# Designing a minibinder against a stress-response A/B barrel protein

The target is a stress-response A/B barrel domain-containing protein from Bacteroidota: MLRHIVMMKFADRETRDKSARQVASLLNNLPDTVVSLKRMETGINLNTSHAAYDLVLTADFENKEGLEAYRIHPEHVAILNYLKPLVANSTVVDYFIKL

The starting design is a 75-residue minibinder: NLNEDEEFDLEEAVIAAYELMEGKPALALAFLIAVSILRQKVRAEGKDRKFTRKEIKEFIEEGKKKQEEMEAEAN

The site is mostly helical and joins two stretches of the target, L26 to V35 and H73 to Y82. The binder's first helix lies against target T33 and P74. Its second helix covers the surface around target A78 and carries R39, which forms salt bridges with target D32 and E75. All structures and binding effects here are computed, and only experiments could confirm them.

## 1. A28G

What happens when A28, in the binder's second helix, becomes glycine?

Computed binding stays about the same, and the edit is not kept. Alanine's methyl group rests against target A78 and N81, while glycine only grazes A78. Binder I15 gains a contact with target H73, which may offset the loss, or the methyl may simply contribute little.

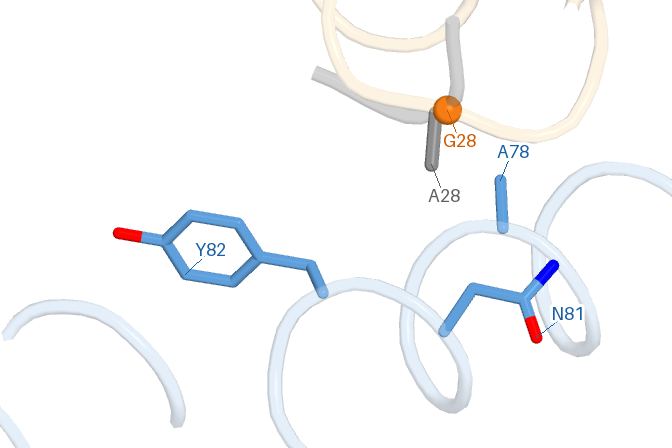
A28G, with the old side chain in gray, the new one in orange and target A78, N81 and Y82 in blue. Dashes in these pictures mark polar contacts in a single prediction; the description keeps to bonds found in a majority of the models.

## 2. V14T

How does threonine compare with V14 in the binder's first helix?

It is predicted to impair binding. Valine sits against target T33, whereas threonine only brushes T33, H73 and E75. The two are similar in shape, so the likely cost is trading a methyl for a hydroxyl that gains no hydrogen bond to the target.

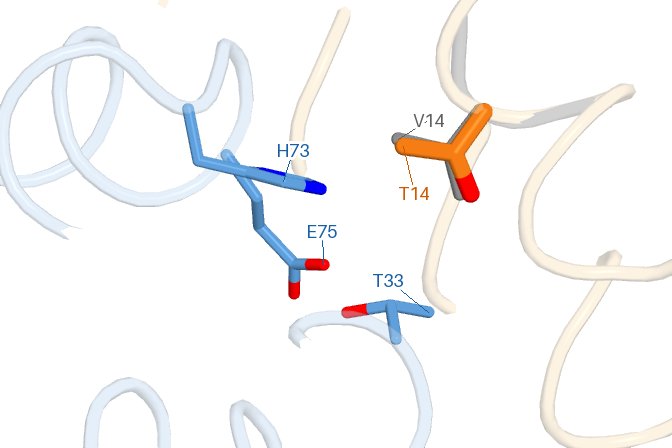
V14T beside target T33, H73 and E75.

## 3. E11D

What follows from shortening E11, in the same helix, to aspartate?

The modelled interaction gets weaker. Glutamate lies against target T33, which aspartate scarcely reaches. Both are negatively charged, suggesting that length matters here.

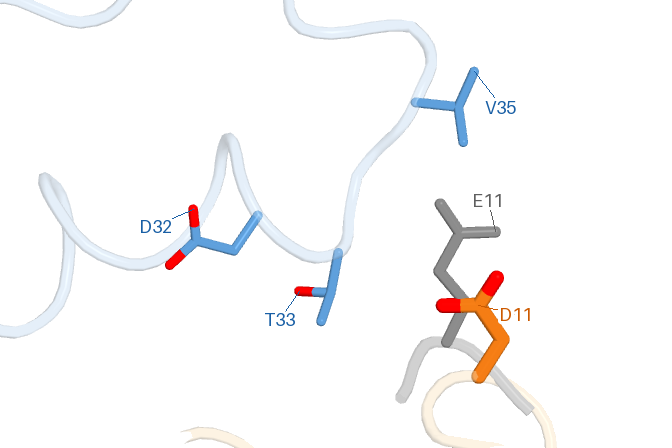
E11D with target D32, T33 and V35.

## 4. V14H

How does histidine fare at binder position 14?

This design is expected to be a much weaker binder. Valine has a defined place against target T33, but the variant cannot be placed reliably on the target, so its contacts are unknown. Together with V14T, this suggests a preference for a compact, nonpolar side chain.

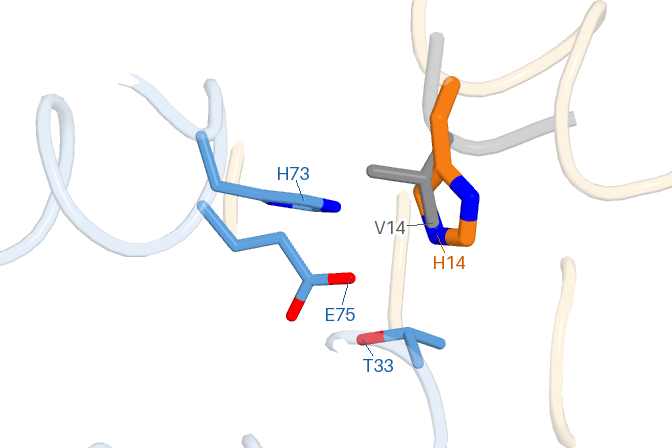
V14H near target T33, H73 and E75.

## 5. L32M

What does methionine do in place of L32, in the binder's second helix?

Computed binding goes down sharply. Leucine touches target A78 and I79, and methionine adds L26 and Y82. Binder V14 and V35 also gain contact with target E75, while binder L29 loses target Y82. That loss, or the cost of ordering a flexible side chain, may outweigh the wider reach.

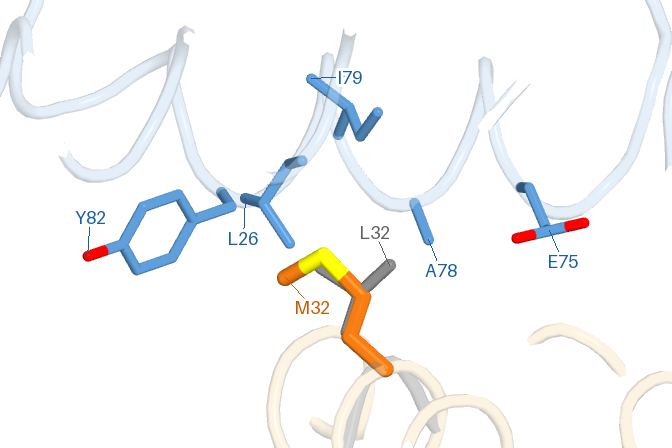
L32M among target L26, E75, A78, I79 and Y82.

## 6. L32F

What if binder L32 becomes phenylalanine instead?

The edit is predicted to be very harmful. No dependable bound arrangement emerges to compare with leucine's fit against target A78 and I79. Phenylalanine is also hydrophobic, but its rigid ring may be too bulky for this space.

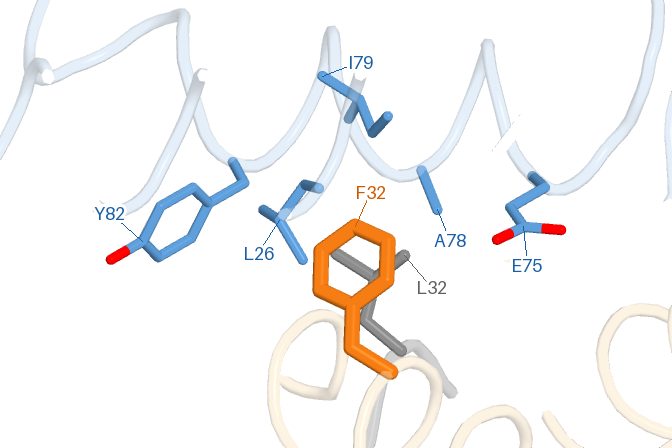
L32F with target L26, E75, A78, I79 and Y82.

## 7. E11K

What comes of reversing the charge at binder position 11 with lysine?

The edit is predicted to improve binding, and it becomes part of the best design so far. Lysine keeps glutamate's contact with target T33 and extends to V35. Its long hydrocarbon stem plausibly supplies the reach that aspartate lacks. A positive charge may also suit nearby target D32, although no salt bridge between them appears.

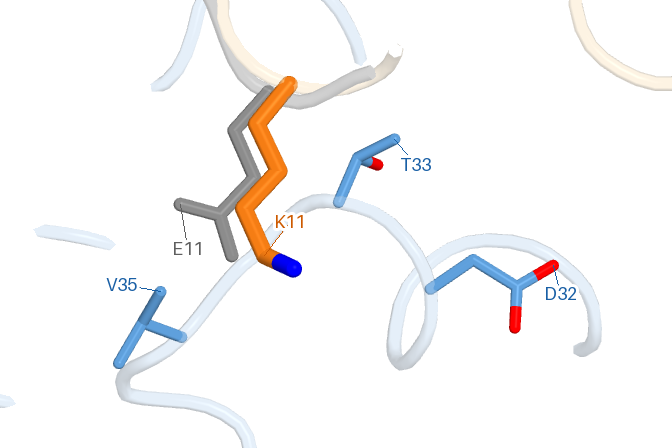
E11K alongside target D32, T33 and V35.

## 8. F31Y

With K11 in place, what is the effect of changing F31, in the binder's second helix, to tyrosine?

The modelled interaction gets stronger, so Y31 joins K11 in the best design so far. Phenylalanine contacts target P74, E75 and A78, and tyrosine retains E75 and A78. Its hydroxyl may suit the polar surroundings of E75, but no hydrogen bond to the target appears, and the contacts leave the gain unexplained.

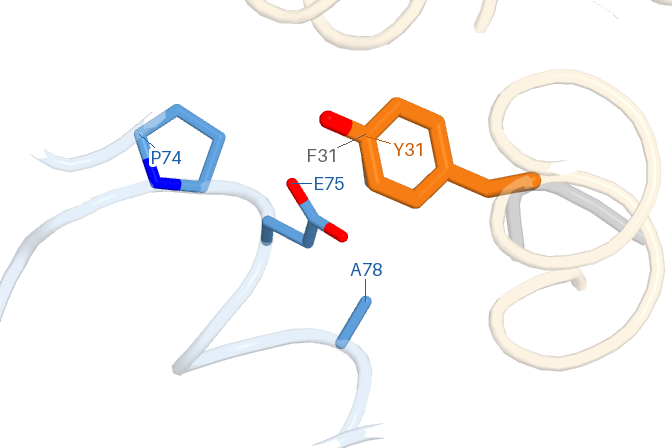
F31Y beside target P74, E75 and A78.

## 9. P25H

How does the design respond to histidine at P25, in the loop before the binder's second helix?

Computed binding goes down. Both residues lie against target N81, so the contacts do not explain the difference. Proline restricts the backbone and may hold the loop in a useful shape.

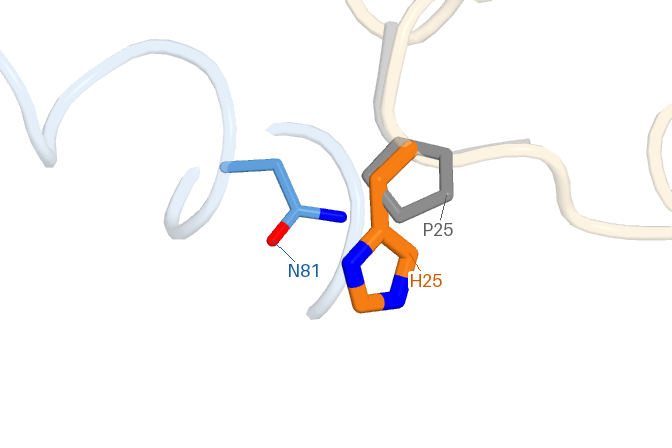
P25H next to target N81.

## 10. A26E

What happens when neighboring binder residue A26 becomes glutamate?

The edit is predicted to be harmless, but it brings no gain and is not kept. Neither residue makes lasting contact with the target, so the added charge probably faces water.

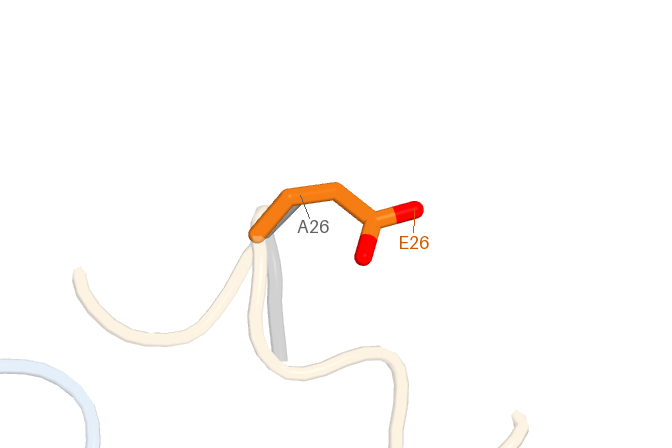
A26E, with no target residue close enough to draw.

## 11. K50R

How does arginine compare with K50, in the loop before the binder's third helix?

The modelled interaction is essentially unchanged, and K50 stays. The swap preserves the positive charge, and neither side chain steadily engages the target.

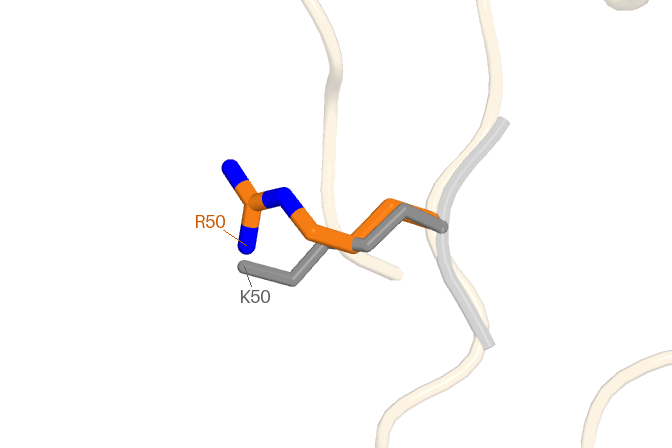
K50R, with no target residue near enough to show.

## 12. A28D

What does aspartate do at position 28 in the binder's second helix?

It is predicted to impair binding severely. Aspartate keeps alanine's contacts with target A78 and N81 and adds a hydrogen bond to N81. That bond probably cannot repay the cost of crowding a charged group into the interface, away from water. The tolerance for glycine fits a position with little room.

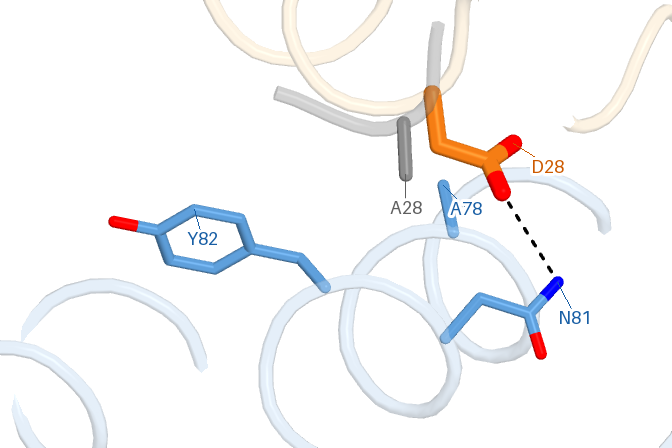
A28D with target A78, N81 and Y82.

## 13. L10I

What if L10, in the binder's first helix, becomes its isomer isoleucine?

Computed binding holds about level, and L10 is retained. Leucine rests on target T33, while isoleucine only skims D32 and T33. Close packing at this position therefore seems to matter little.

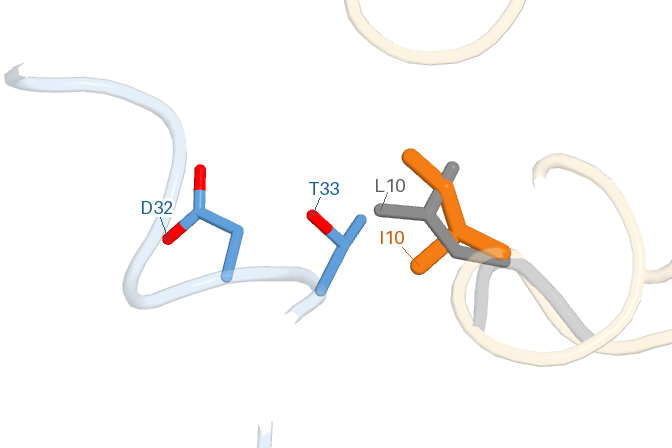
L10I near target D32 and T33.

## 14. Y18V

How does valine fare in place of Y18, further along that helix?

The variant is expected to be a far weaker binder. Valine still touches target P74, as tyrosine does, so a lost partner is not the explanation. Aromatic rings often stack well against proline, and a small branched side chain probably cannot replace that broad face.

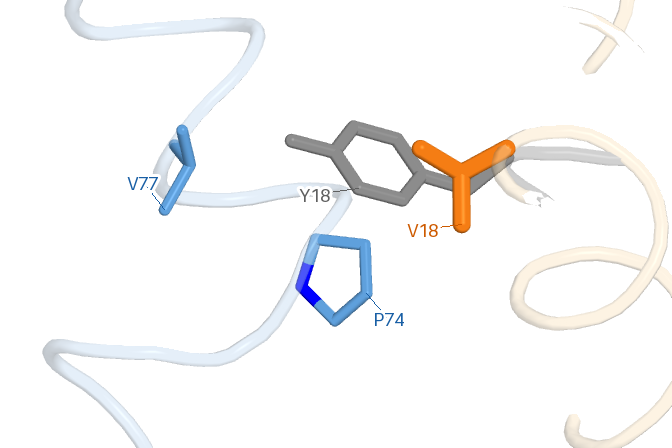
Y18V beside target P74 and V77.

## 15. K66R

What follows from replacing K66, in the binder's third helix, with arginine?

Predicted binding hardly moves, and the edit is set aside. Both residues lack a stable target contact, which probably explains the indifference.

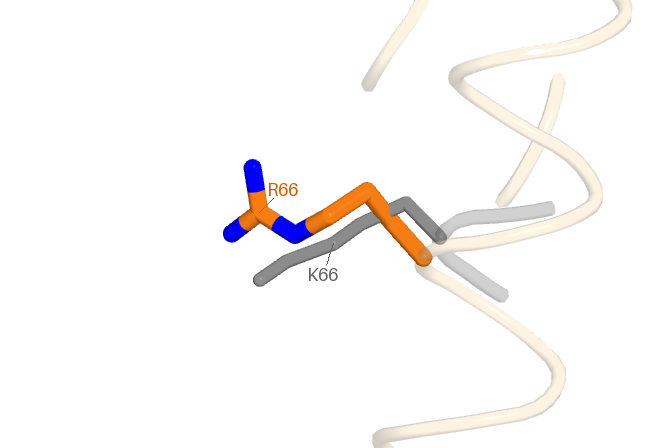
K66R, with no target residue within drawing distance.

## 16. L32I

How does isoleucine fare at binder position 32?

It is predicted to be harmless, though L32 stays. In the best design so far, leucine touches target A78, I79 and Y82. Isoleucine adds target L26, and binder V14 gains target E75. Methionine reaches the same residues as isoleucine with a very different result, so a compact, branched shape may matter more than reach. Unlike L32M, this edit also preserves the contact between binder L29 and target Y82.

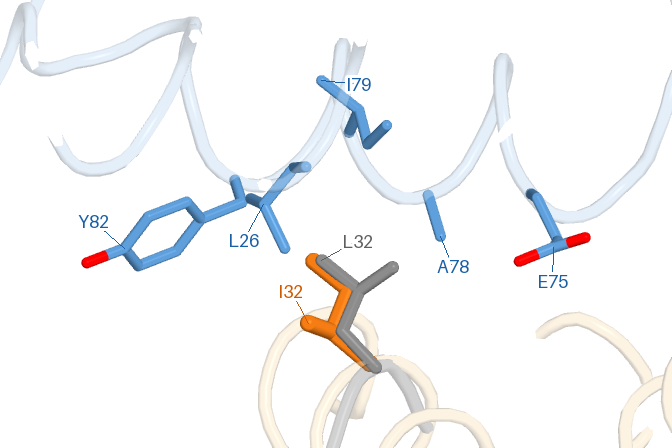
L32I among target L26, E75, A78, I79 and Y82.

## 17. P25G

What happens when the binder's loop residue P25 becomes glycine?

The modelled interaction gets weaker. Proline sits against target N81, which glycine hardly meets. Since histidine keeps that contact and is also predicted to be harmful, lost backbone rigidity is a plausible common cause.

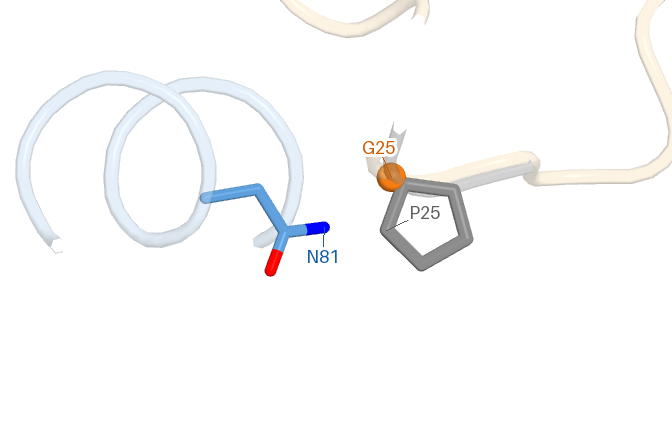
P25G next to target N81.

## 18. E73A

What is the effect of alanine at E73, near the end of the binder's third helix?

Computed binding is about the same, and E73 remains. Neither residue has a persistent partner on the target, so this charge appears unimportant to the interface.

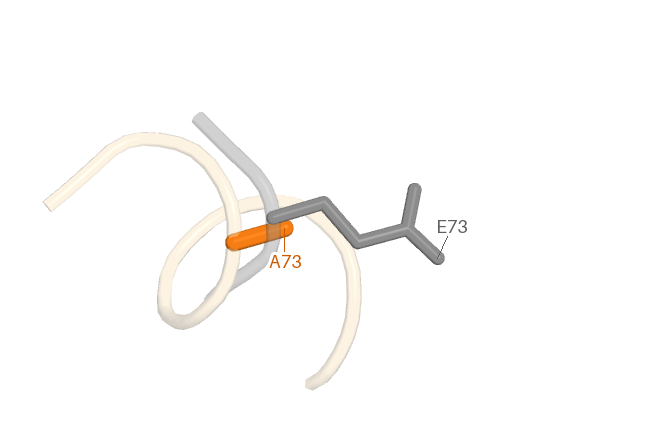
E73A, with no target residue close enough to include.

## 19. Y18F

What if binder Y18 loses its hydroxyl and becomes phenylalanine?

The edit is predicted to be neutral, and Y18 is kept. Both rings lie against target P74. Set beside Y18V, this suggests that the ring does the work and the hydroxyl is dispensable.

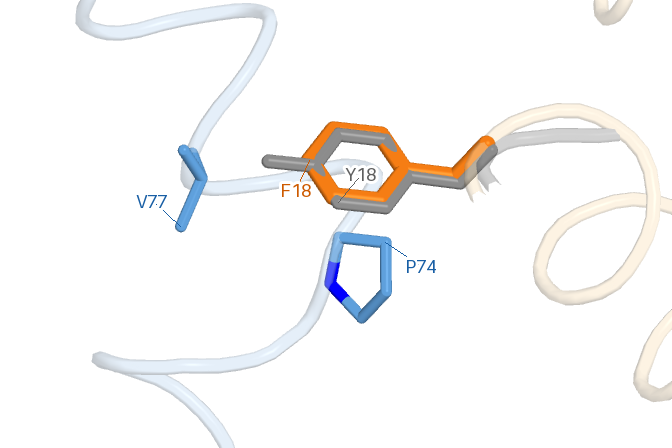
Y18F with target P74 and V77.

## The final design and what the target wants

The best design overall carries E11K and F31Y: NLNEDEEFDLKEAVIAAYELMEGKPALALAYLIAVSILRQKVRAEGKDRKFTRKEIKEFIEEGKKKQEEMEAEAN

It is expected to be a much stronger binder than the starting design, and its interface is modelled with confidence.

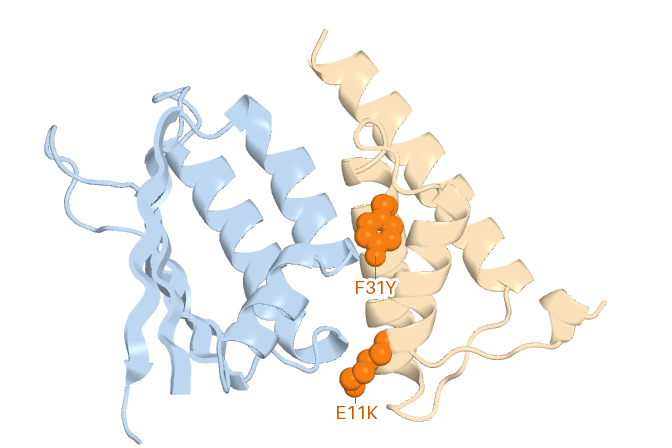
The final complex, with the target in pale blue, the binder in pale orange and the side chains changed by E11K and F31Y as orange spheres.

Along the binder's first helix, the predictions favor a long, positive lysine at 11 against target T33 and V35, a compact nonpolar valine at 14 against T33, and an aromatic ring at 18 against P74. Binder position 10 accepts leucine or isoleucine, and proline is preferred at 25 in the loop.

Along the second helix, they favor a very small residue at 28 beside target A78 and N81, tyrosine at 31 against E75 and A78, and leucine or isoleucine at 32 against A78, I79 and Y82. Binder L29 keeps its contact with target Y82, while binder R39 forms salt bridges with target D32 and E75 and hydrogen bonds with T33 and the backbone of N29. Neither binder position is edited, so their importance is untested.

The predictions argue against aspartate at binder position 11 or 28, polar residues at 14, valine at 18, histidine or glycine at 25, and methionine or phenylalanine at 32. An added contact or hydrogen bond is no guarantee of better computed binding when the side chain's size, shape or polarity seems ill suited to its place.